# Varying a minibinder against a RiboL-PSP-HEPN protein

The target is a RiboL-PSP-HEPN domain-containing protein from Gammaproteobacteria. Its binding site is mostly helical, includes a short loop, and mixes hydrophobic with polar side chains.

Target sequence: MGNSEITKIPYDERTDDQKLESNWKKAKRQFEREDWSACVIRAATSAEIAANIYIRHFLQVEHDLPPNFVDALLMSANGLDGKFKRLIKPAAEHLGTWPTLKTLQKKIESLNNHRNGVAHAGKFKSKKDTKVVLEQSLAIIAALAPNEAPKLSLPFES

Starting binder, 69 residues: SAAIEAIRARERALHAEVRERMPDPDNDPLLRMIELFIENGDVTLEEHEALYDVMLELREVMRERLAAQ

The predicted pose of the binder on its target:
């Protein structure tokens, strides 16, 4: 990228890793501006993008499935919870890594509950809730997209 | 619901058809992913319809791969 002050890649043309970095950067800015509910939504979106990265790696890279088929499969699995239960679990079972990844289940359930409270019930979130969401999201990202997680940081000391 | 069970029946039939074309169907994670999706009681009608569309595409991918052999 040598021309950052002139143009940015349109979001729809970004790779999943670029989308992840963009969403996490926005989540950090929203945290700094004390926009807790927006931060929760962005953190949850970031975790779902990490799930997409895991699933694409498994299906496209390791199993050589066409990208357009993988895109359709991802669209059929709604949200982080759906992707975890229906796509990530059977992939991890096949790889022999499910005992490790299943430890994310409680974090994913918690993150999904926080996200749904904001998105569907109009609930306001506290700074404390938002810190929990950011920590859970980053832990999920570290497990599902380990090459991307080192590029991300929390906007607070933990 | 009757609508969900009706689409499940079509999904199961298409799953069996796709399974017939896979090289090692008992150990295929994709067939397992599809089976888990079909049989999950939490899956909505809209999610089932999206799954069915994906399964139709998978069948065509398998047909193309076999024709290229």
């Amino acid at each position: 990228m040598g021309n950052s002050e002139i143009t940015k890649i349109p979001y729809d043309e970004r790779t999943d890793d670029q989308k992840l970095e963009s969403n996490w950067k926005k989540a950090k800015r929203q945290f700094e501006r004390e926009d807790w509910s927006a931060c929760v939504i962005r953190a949850a979106t970031s975790a779902e993008i990490a799930a997409n990265i895991y699933i694409r790696h498994f299906l496209q890279v390791e199993h050589d499935l066409p990208p357009n088929f993988v895109d359709a499969l991802l669209m059929s699995a709604n949200g982080l919870d759906g992707k975890f239960k229906r796509l990530i679990k059977p992939a991890a079972e096949h790889l022999g890594t499910w005992p490790t990844l299943k430890t994310l289940q409680k974090k994913i359930e918690s993150l999904n509950n926080h996200r749904n409270g904001v998105a569907h019930a109009g609930k306001f979130k506290s700074k404390k809730d938002t810190k929990v969401v950011l920590e859970q999201s980053l832990a999920i990202i570290a497990a599902l997209a380990p090459n991307e997680a080192p590029k991300l940081s929390l906007p607070f000391e933990s | 619901s009757a609508a969900i069970e009706a689409i499940r029946a079509r999904e199961r039939a298409l799953h069996a058809e796709v399974r017939e074309r896979m090289p090692d169907p008992d150990n295929d994670p994709l067939l397992r992913m599809i089976e888990l999706f079909i049989e999950n009681g939490d899956v909505t009608l809209e999610e089932h319809e999206a799954l069915y569309d994906v399964m139709l595409e998978l069948r065509e991918v398998m047909r193309e791969r076999l024709a290229a052999q």

Nothing here is measured in a laboratory: structures and outcomes alike are computed. Each candidate changes one binder residue in the parent sequence, meaning the best design so far, and is compared with that parent.

## 1. p.Val54Gly

Binder Val54, in helix 3, rests against target Phe69, Ala72 and Leu73. Glycine is predicted to be highly beneficial for binding. It only grazes Phe69, but binder Ile34, Leu36 and Phe37 gain contacts with target Phe69, Arg86 and Leu73, respectively, while some others lapse. Removing bulk probably lets the binder settle differently. The change carries forward.

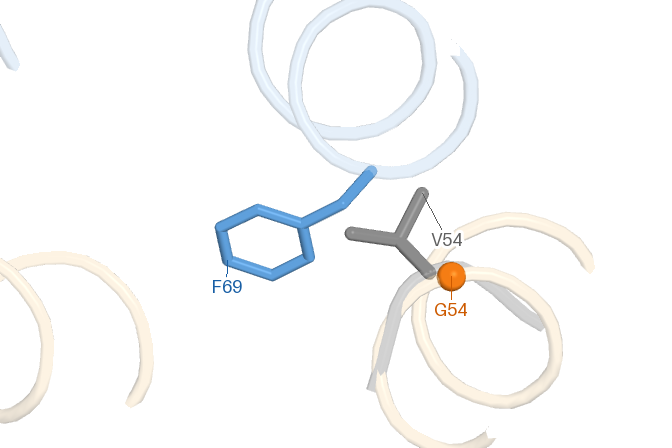
p.Val54Gly beside target Phe69, with the old residue in gray overlaid on the new pose, the new one orange and the target blue. These views use one predicted model apiece and draw its polar contacts as dashes; the text counts only contacts that most of the models share.

## 2. p.Met33Asp

Binder Met33, in helix 2, nestles among target Phe58, Leu59, Leu87, Pro90 and Ala91. With aspartate, predicted binding is severely impaired. No reliable placement emerges, plausibly because burying a charge in this hydrophobic pocket is costly.

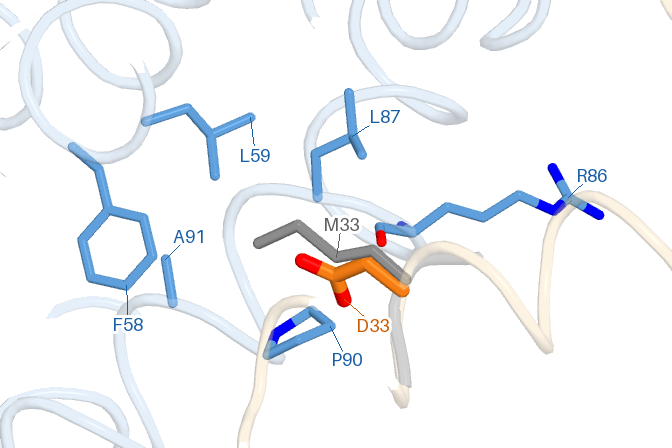
p.Met33Asp overlaid on the parent pose, near target Phe58, Leu59 and Leu87.

## 3. p.Glu57Tyr

Binder Glu57, in helix 3, touches target Pro66 and hydrogen-bonds to target Asn68. The prediction classes tyrosine as strongly affinity-reducing. It keeps the Pro66 contact but loses the hydrogen bond, suggesting that this polar link matters.

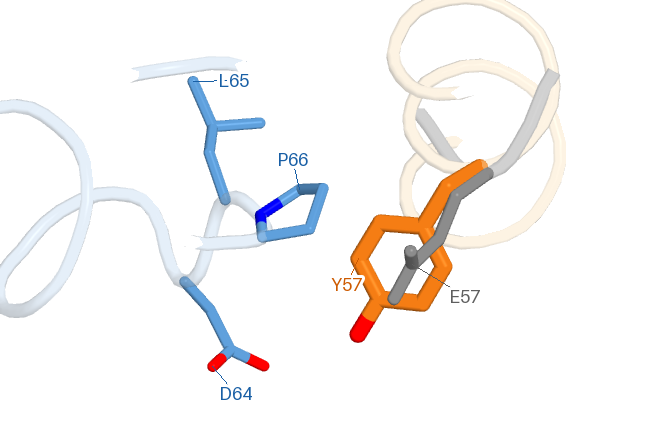
p.Glu57Tyr near target Asp64, Leu65 and Pro66, with the parent overlaid on the new pose.

## 4. p.Glu47Asp

Binder Glu47, in helix 3, lies against target Met75. Computed binding with aspartate is essentially unaltered. The shorter acid touches target Ser76 instead, so the Met75 contact seems replaceable. The parent sequence keeps glutamate.

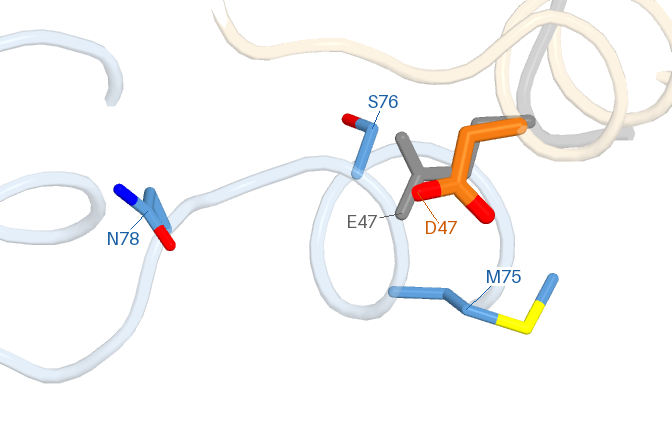
p.Glu47Asp with target Met75, Ser76 and Asn78.

## 5. p.Gly54Phe

Binder Gly54 makes only glancing contact with target Phe69. The phenylalanine variant is expected to bind far less avidly than the parent sequence. Its pose is uncertain, but the result fits the earlier comparison with valine: there appears to be little room here.

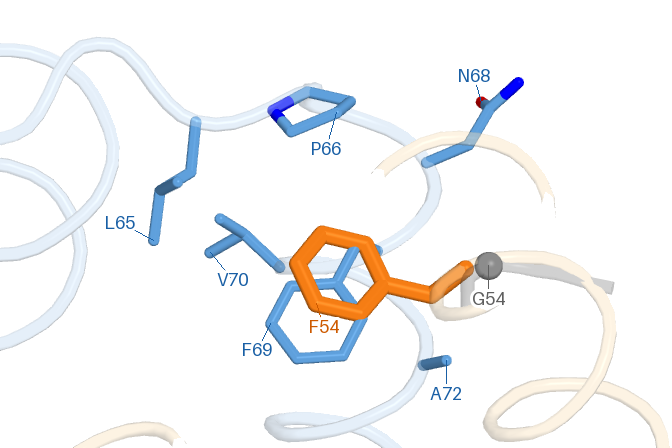
p.Gly54Phe overlaid on the parent pose, near target Asn68, Phe69 and Ala72.

## 6. p.Met33Leu

Binder Met33 occupies the target pocket around Phe58 and Leu87. Leucine is predicted to be highly detrimental to binding. The complex cannot be modelled with confidence. Hydrophobicity alone seems insufficient, perhaps because branched leucine lacks methionine's reach and flexibility.

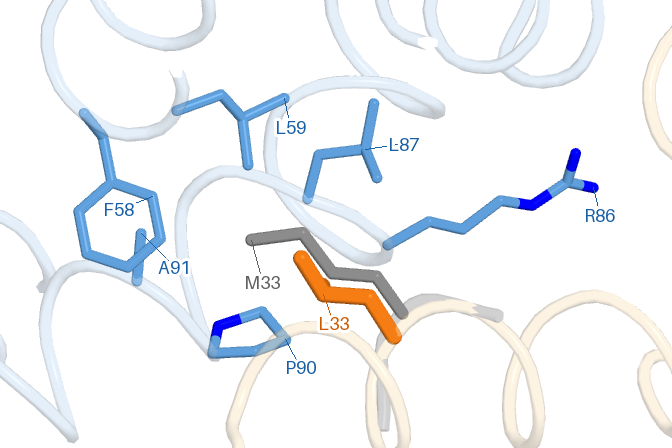
p.Met33Leu with target Phe58, Leu59, Leu87 and Pro90.

## 7. p.Leu30Ile

Binder Leu30, in helix 2, meets target Leu65 and Phe69. With isoleucine, modelled binding is greatly improved. Ile30 keeps both partners and adds target His63, so branching nearer the backbone probably fits this surface better. The change joins the parent sequence.

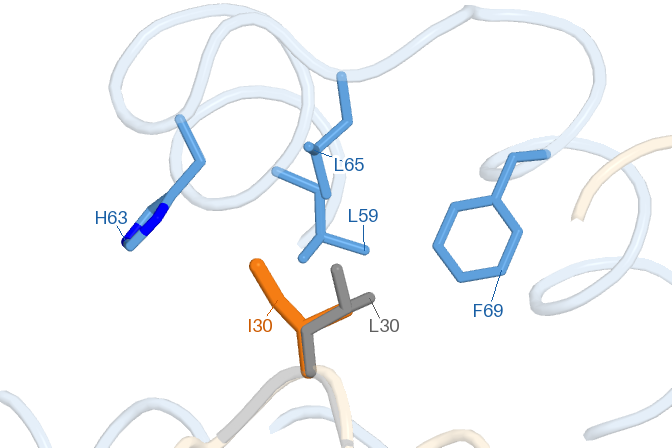
p.Leu30Ile with target Leu59, His63, Leu65 and Phe69.

## 8. p.Leu36Asn

Binder Leu36, in helix 2, leans on target Arg86. Asparagine is predicted to be affinity-neutral. It still touches Arg86 and adds a hydrogen bond to that residue's backbone, a gain possibly offset by the cost of stripping water from the amide. Leucine stays.

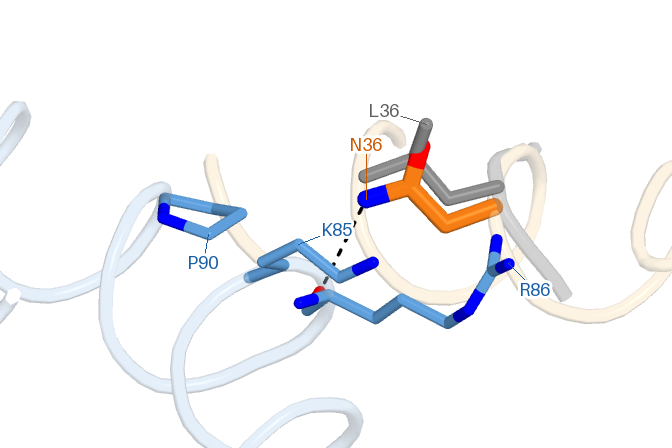
p.Leu36Asn with target Lys85, Arg86 and Pro90.

## 9. p.Ala50Tyr

Binder Ala50, in helix 3, just brushes target Ala72 and Met75. Computed binding with tyrosine is weaker. The ring settles against Met75 while binder Glu47 loses its contact there, so rigid bulk may disturb the local fit.

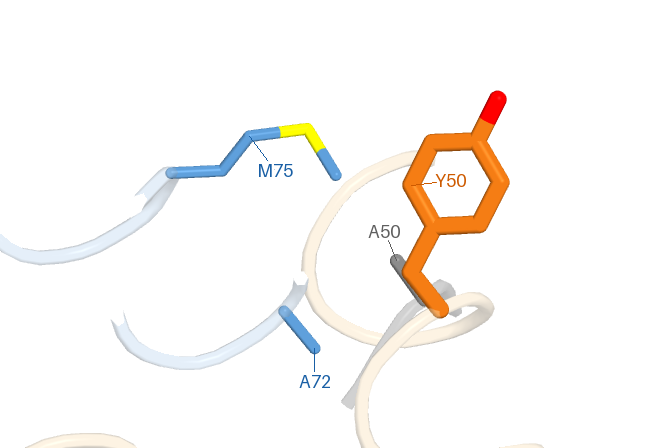
p.Ala50Tyr with target Ala72 and Met75.

## 10. p.Ala50Pro

Binder Ala50, lightly touching target Ala72 and Met75, now becomes proline. This variant is expected to bind less avidly than the parent sequence. Pro50 skims Ala72, and binder Glu47 again loses Met75. Proline cannot donate a backbone hydrogen bond and may distort the helix.

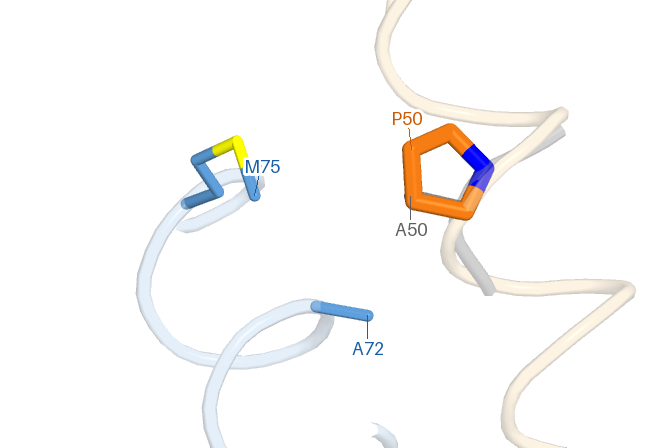
p.Ala50Pro with target Ala72 and Met75.

## 11. p.Ala50Arg

Arginine replaces the same binder alanine beside target Ala72 and Met75. The change is predicted to be neutral for binding. Arg50 contacts Met75 without displacing binder Glu47, suggesting that a flexible, helix-friendly side chain fits even when large. Alanine stays.

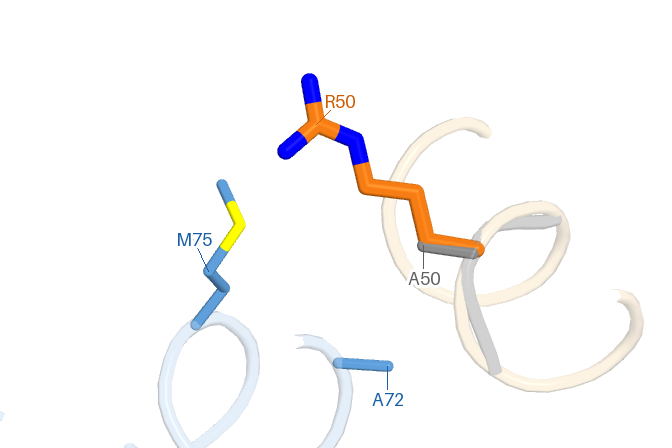
p.Ala50Arg with target Ala72 and Met75.

## 12. p.Phe37Tyr

Binder Phe37, in helix 2, lies against target Leu73 and Ser76. With tyrosine, predicted binding is preserved. The ring keeps both contacts, and its hydroxyl apparently adds little. The parent sequence retains phenylalanine.

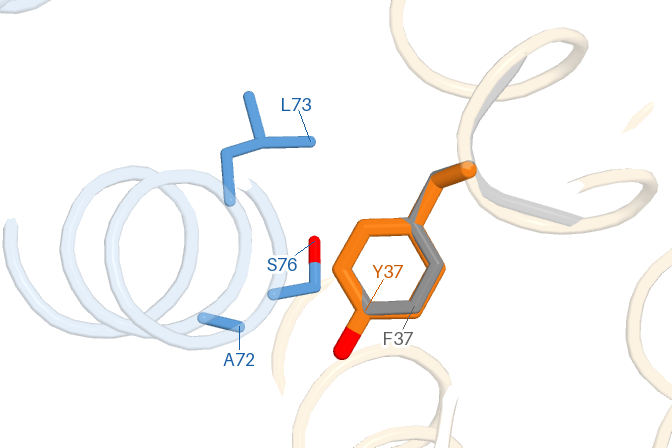
p.Phe37Tyr with target Ala72, Leu73 and Ser76.

## 13. p.Glu57Val

Binder Glu57 contacts target Pro66 and hydrogen-bonds to target Asn68. The prediction classes valine as strongly affinity-reducing. It touches both residues without the hydrogen bond, and binder Met55 loses target Phe69. As with tyrosine, packing seems a poor substitute for the polar interaction.

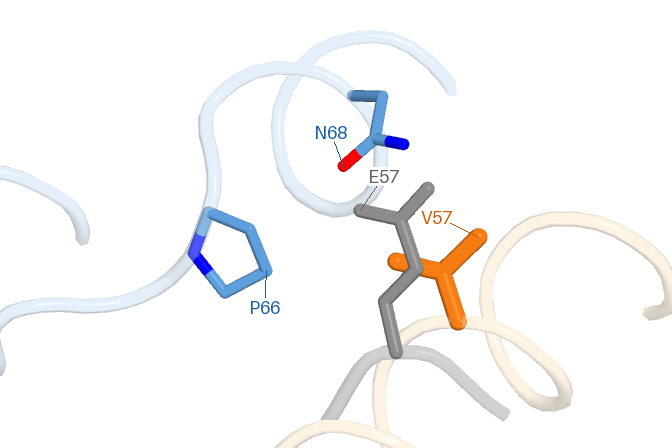
p.Glu57Val with target Pro66 and Asn68.

## 14. p.Val61Ile

Binder Val61, in helix 3, sits against target Pro66. Computed binding with isoleucine is weaker. The larger side chain has the same partner, so the contacts do not explain the decline.

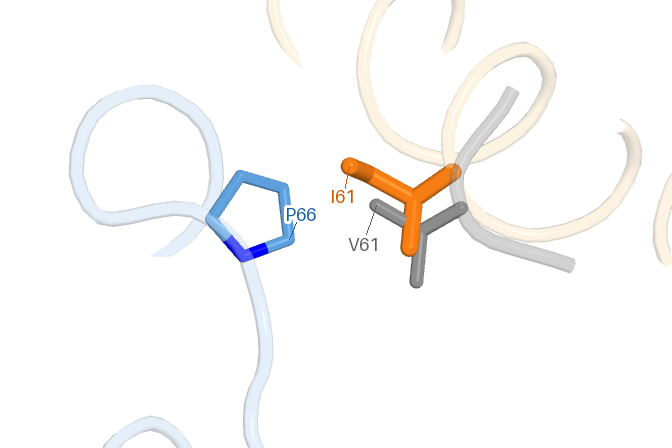
p.Val61Ile with target Pro66.

## 15. p.Arg21Val

Binder Arg21, in helix 1, has no persistent contact with the target. The valine variant is expected to bind more avidly than the parent sequence. Valine has no lasting contact either, so the gain is unexplained and may arise within the binder. The change carries forward.

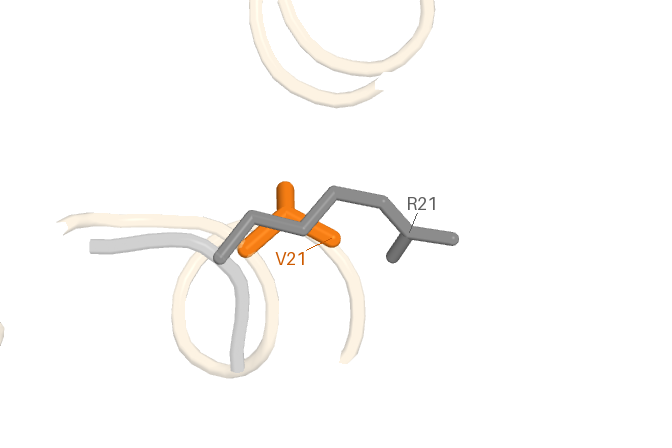
p.Arg21Val, with no target residue near enough to draw.

## 16. p.Gly41Pro

Binder Gly41 lies in a loop and does not consistently touch the target. Proline is predicted to be neutral for binding. It likewise gains no partner, and the loop apparently tolerates its rigidity. Glycine stays.

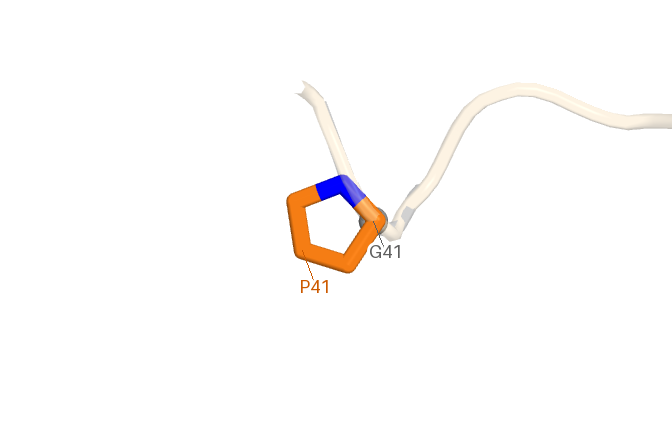
p.Gly41Pro, with no target residue within drawing range.

## 17. p.Asn40Asp

Binder Asn40, in the same loop, touches and hydrogen-bonds to target Arg86. With aspartate, modelled binding is impaired. Asp40 forms a salt bridge with Arg86 and binder Ile30 and Phe37 gain contacts, but binder Val43 and Met55 lose target Ser76 and Phe69, respectively. The charge pair may favor a less suitable overall fit.

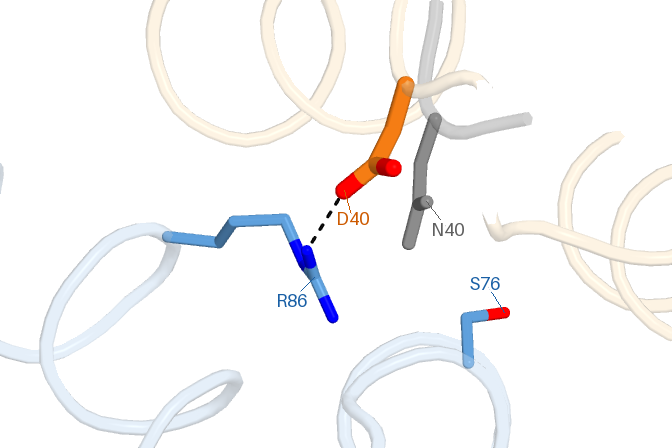
p.Asn40Asp with target Ser76 and Arg86.

## 18. p.Pro29Leu

Binder Pro29, in helix 2, rests against target Phe58 and His94. Leucine is predicted to be strongly affinity-reducing. It keeps both partners and adds target Pro90, and binder Phe37 gains contacts. However, binder Ile30, Arg32 and Asn40 lose their packing against target Phe69, Pro90 and Arg86, respectively. The added bulk probably shifts the helix.

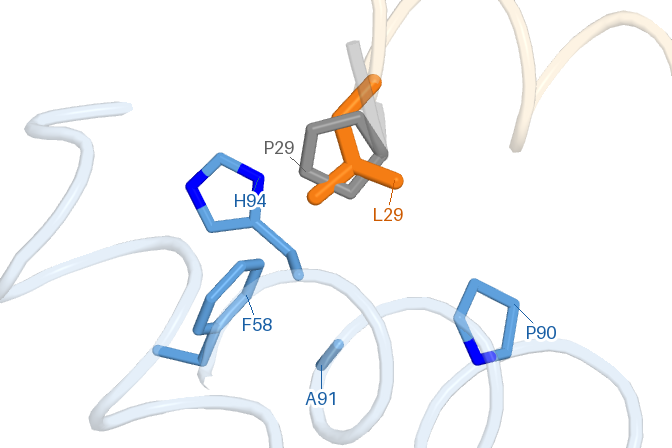
p.Pro29Leu with target Phe58, Pro90, Ala91 and His94.

## 19. p.Met33Leu

Leucine again replaces binder Met33, now in a parent sequence carrying Ile30 and Val21, where methionine touches target Phe58, Leu59, Leu87, Pro90 and Ala91. Computed binding is much weaker. Leu33 retains only Pro90, and although binder Phe37 gains contacts, binder Ile30, Arg32 and Leu36 lose some. Leucine apparently cannot fill the pocket as methionine does.

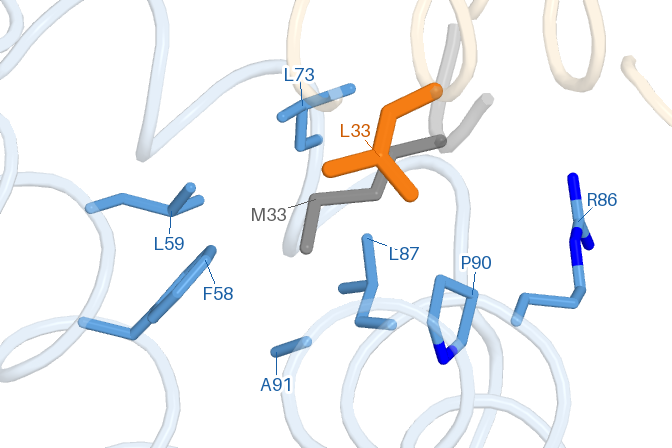
p.Met33Leu with target Phe58, Leu59, Leu87, Pro90 and Ala91.

## The resulting design

The best design is p.Arg21Val/p.Leu30Ile/p.Val54Gly. It is predicted to bind far better than the start, and its interface is modelled with confidence.

Final sequence: SAAIEAIRARERALHAEVREVMPDPDNDPILRMIELFIENGDVTLEEHEALYDGMLELREVMRERLAAQ

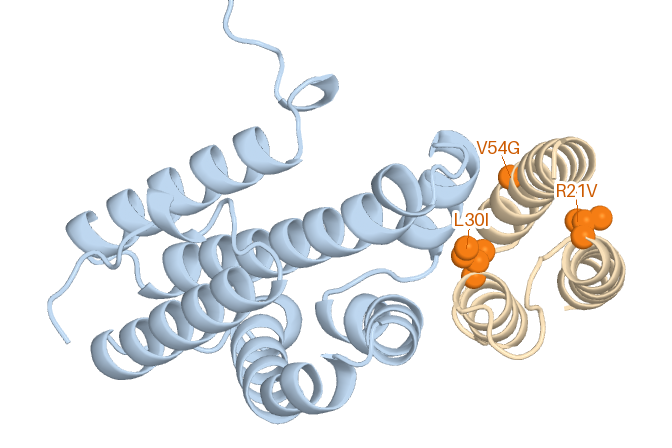
The final complex, with the target pale blue, the binder pale orange and side chains that differ from the start as orange spheres.

## What this target wants

On binder helix 2, the predictions favor closely fitted hydrophobic side chains: compact Pro29 against target Phe58 and His94, Ile30 against target His63, Leu65 and Phe69, and flexible Met33 in the pocket around target Leu59 and Leu87. Either phenylalanine or tyrosine serves at binder position 37.

On helix 3, they favor glycine at position 54, with binder Leu51, Met55 and Leu58 gathered around target Phe69, and binder Val61 against target Pro66. The preferred polar links join binder Glu57 to target Asn68 and binder loop residue Asn40 to target Arg86. Binder Arg65 forms a salt bridge with target Asp64, though no candidate tests it. Away from the interface, valine is favored over arginine at binder position 21.

The predictions argue against bulk at binder positions 54 and 29, aspartate or leucine at 33, losing the hydrogen bond at 57, aspartate at 40, tyrosine or proline at 50, and isoleucine at 61. They tolerate the changes tried at 36, 41 and 47. Overall, they favor preserving the fit of the whole interface over adding an isolated contact.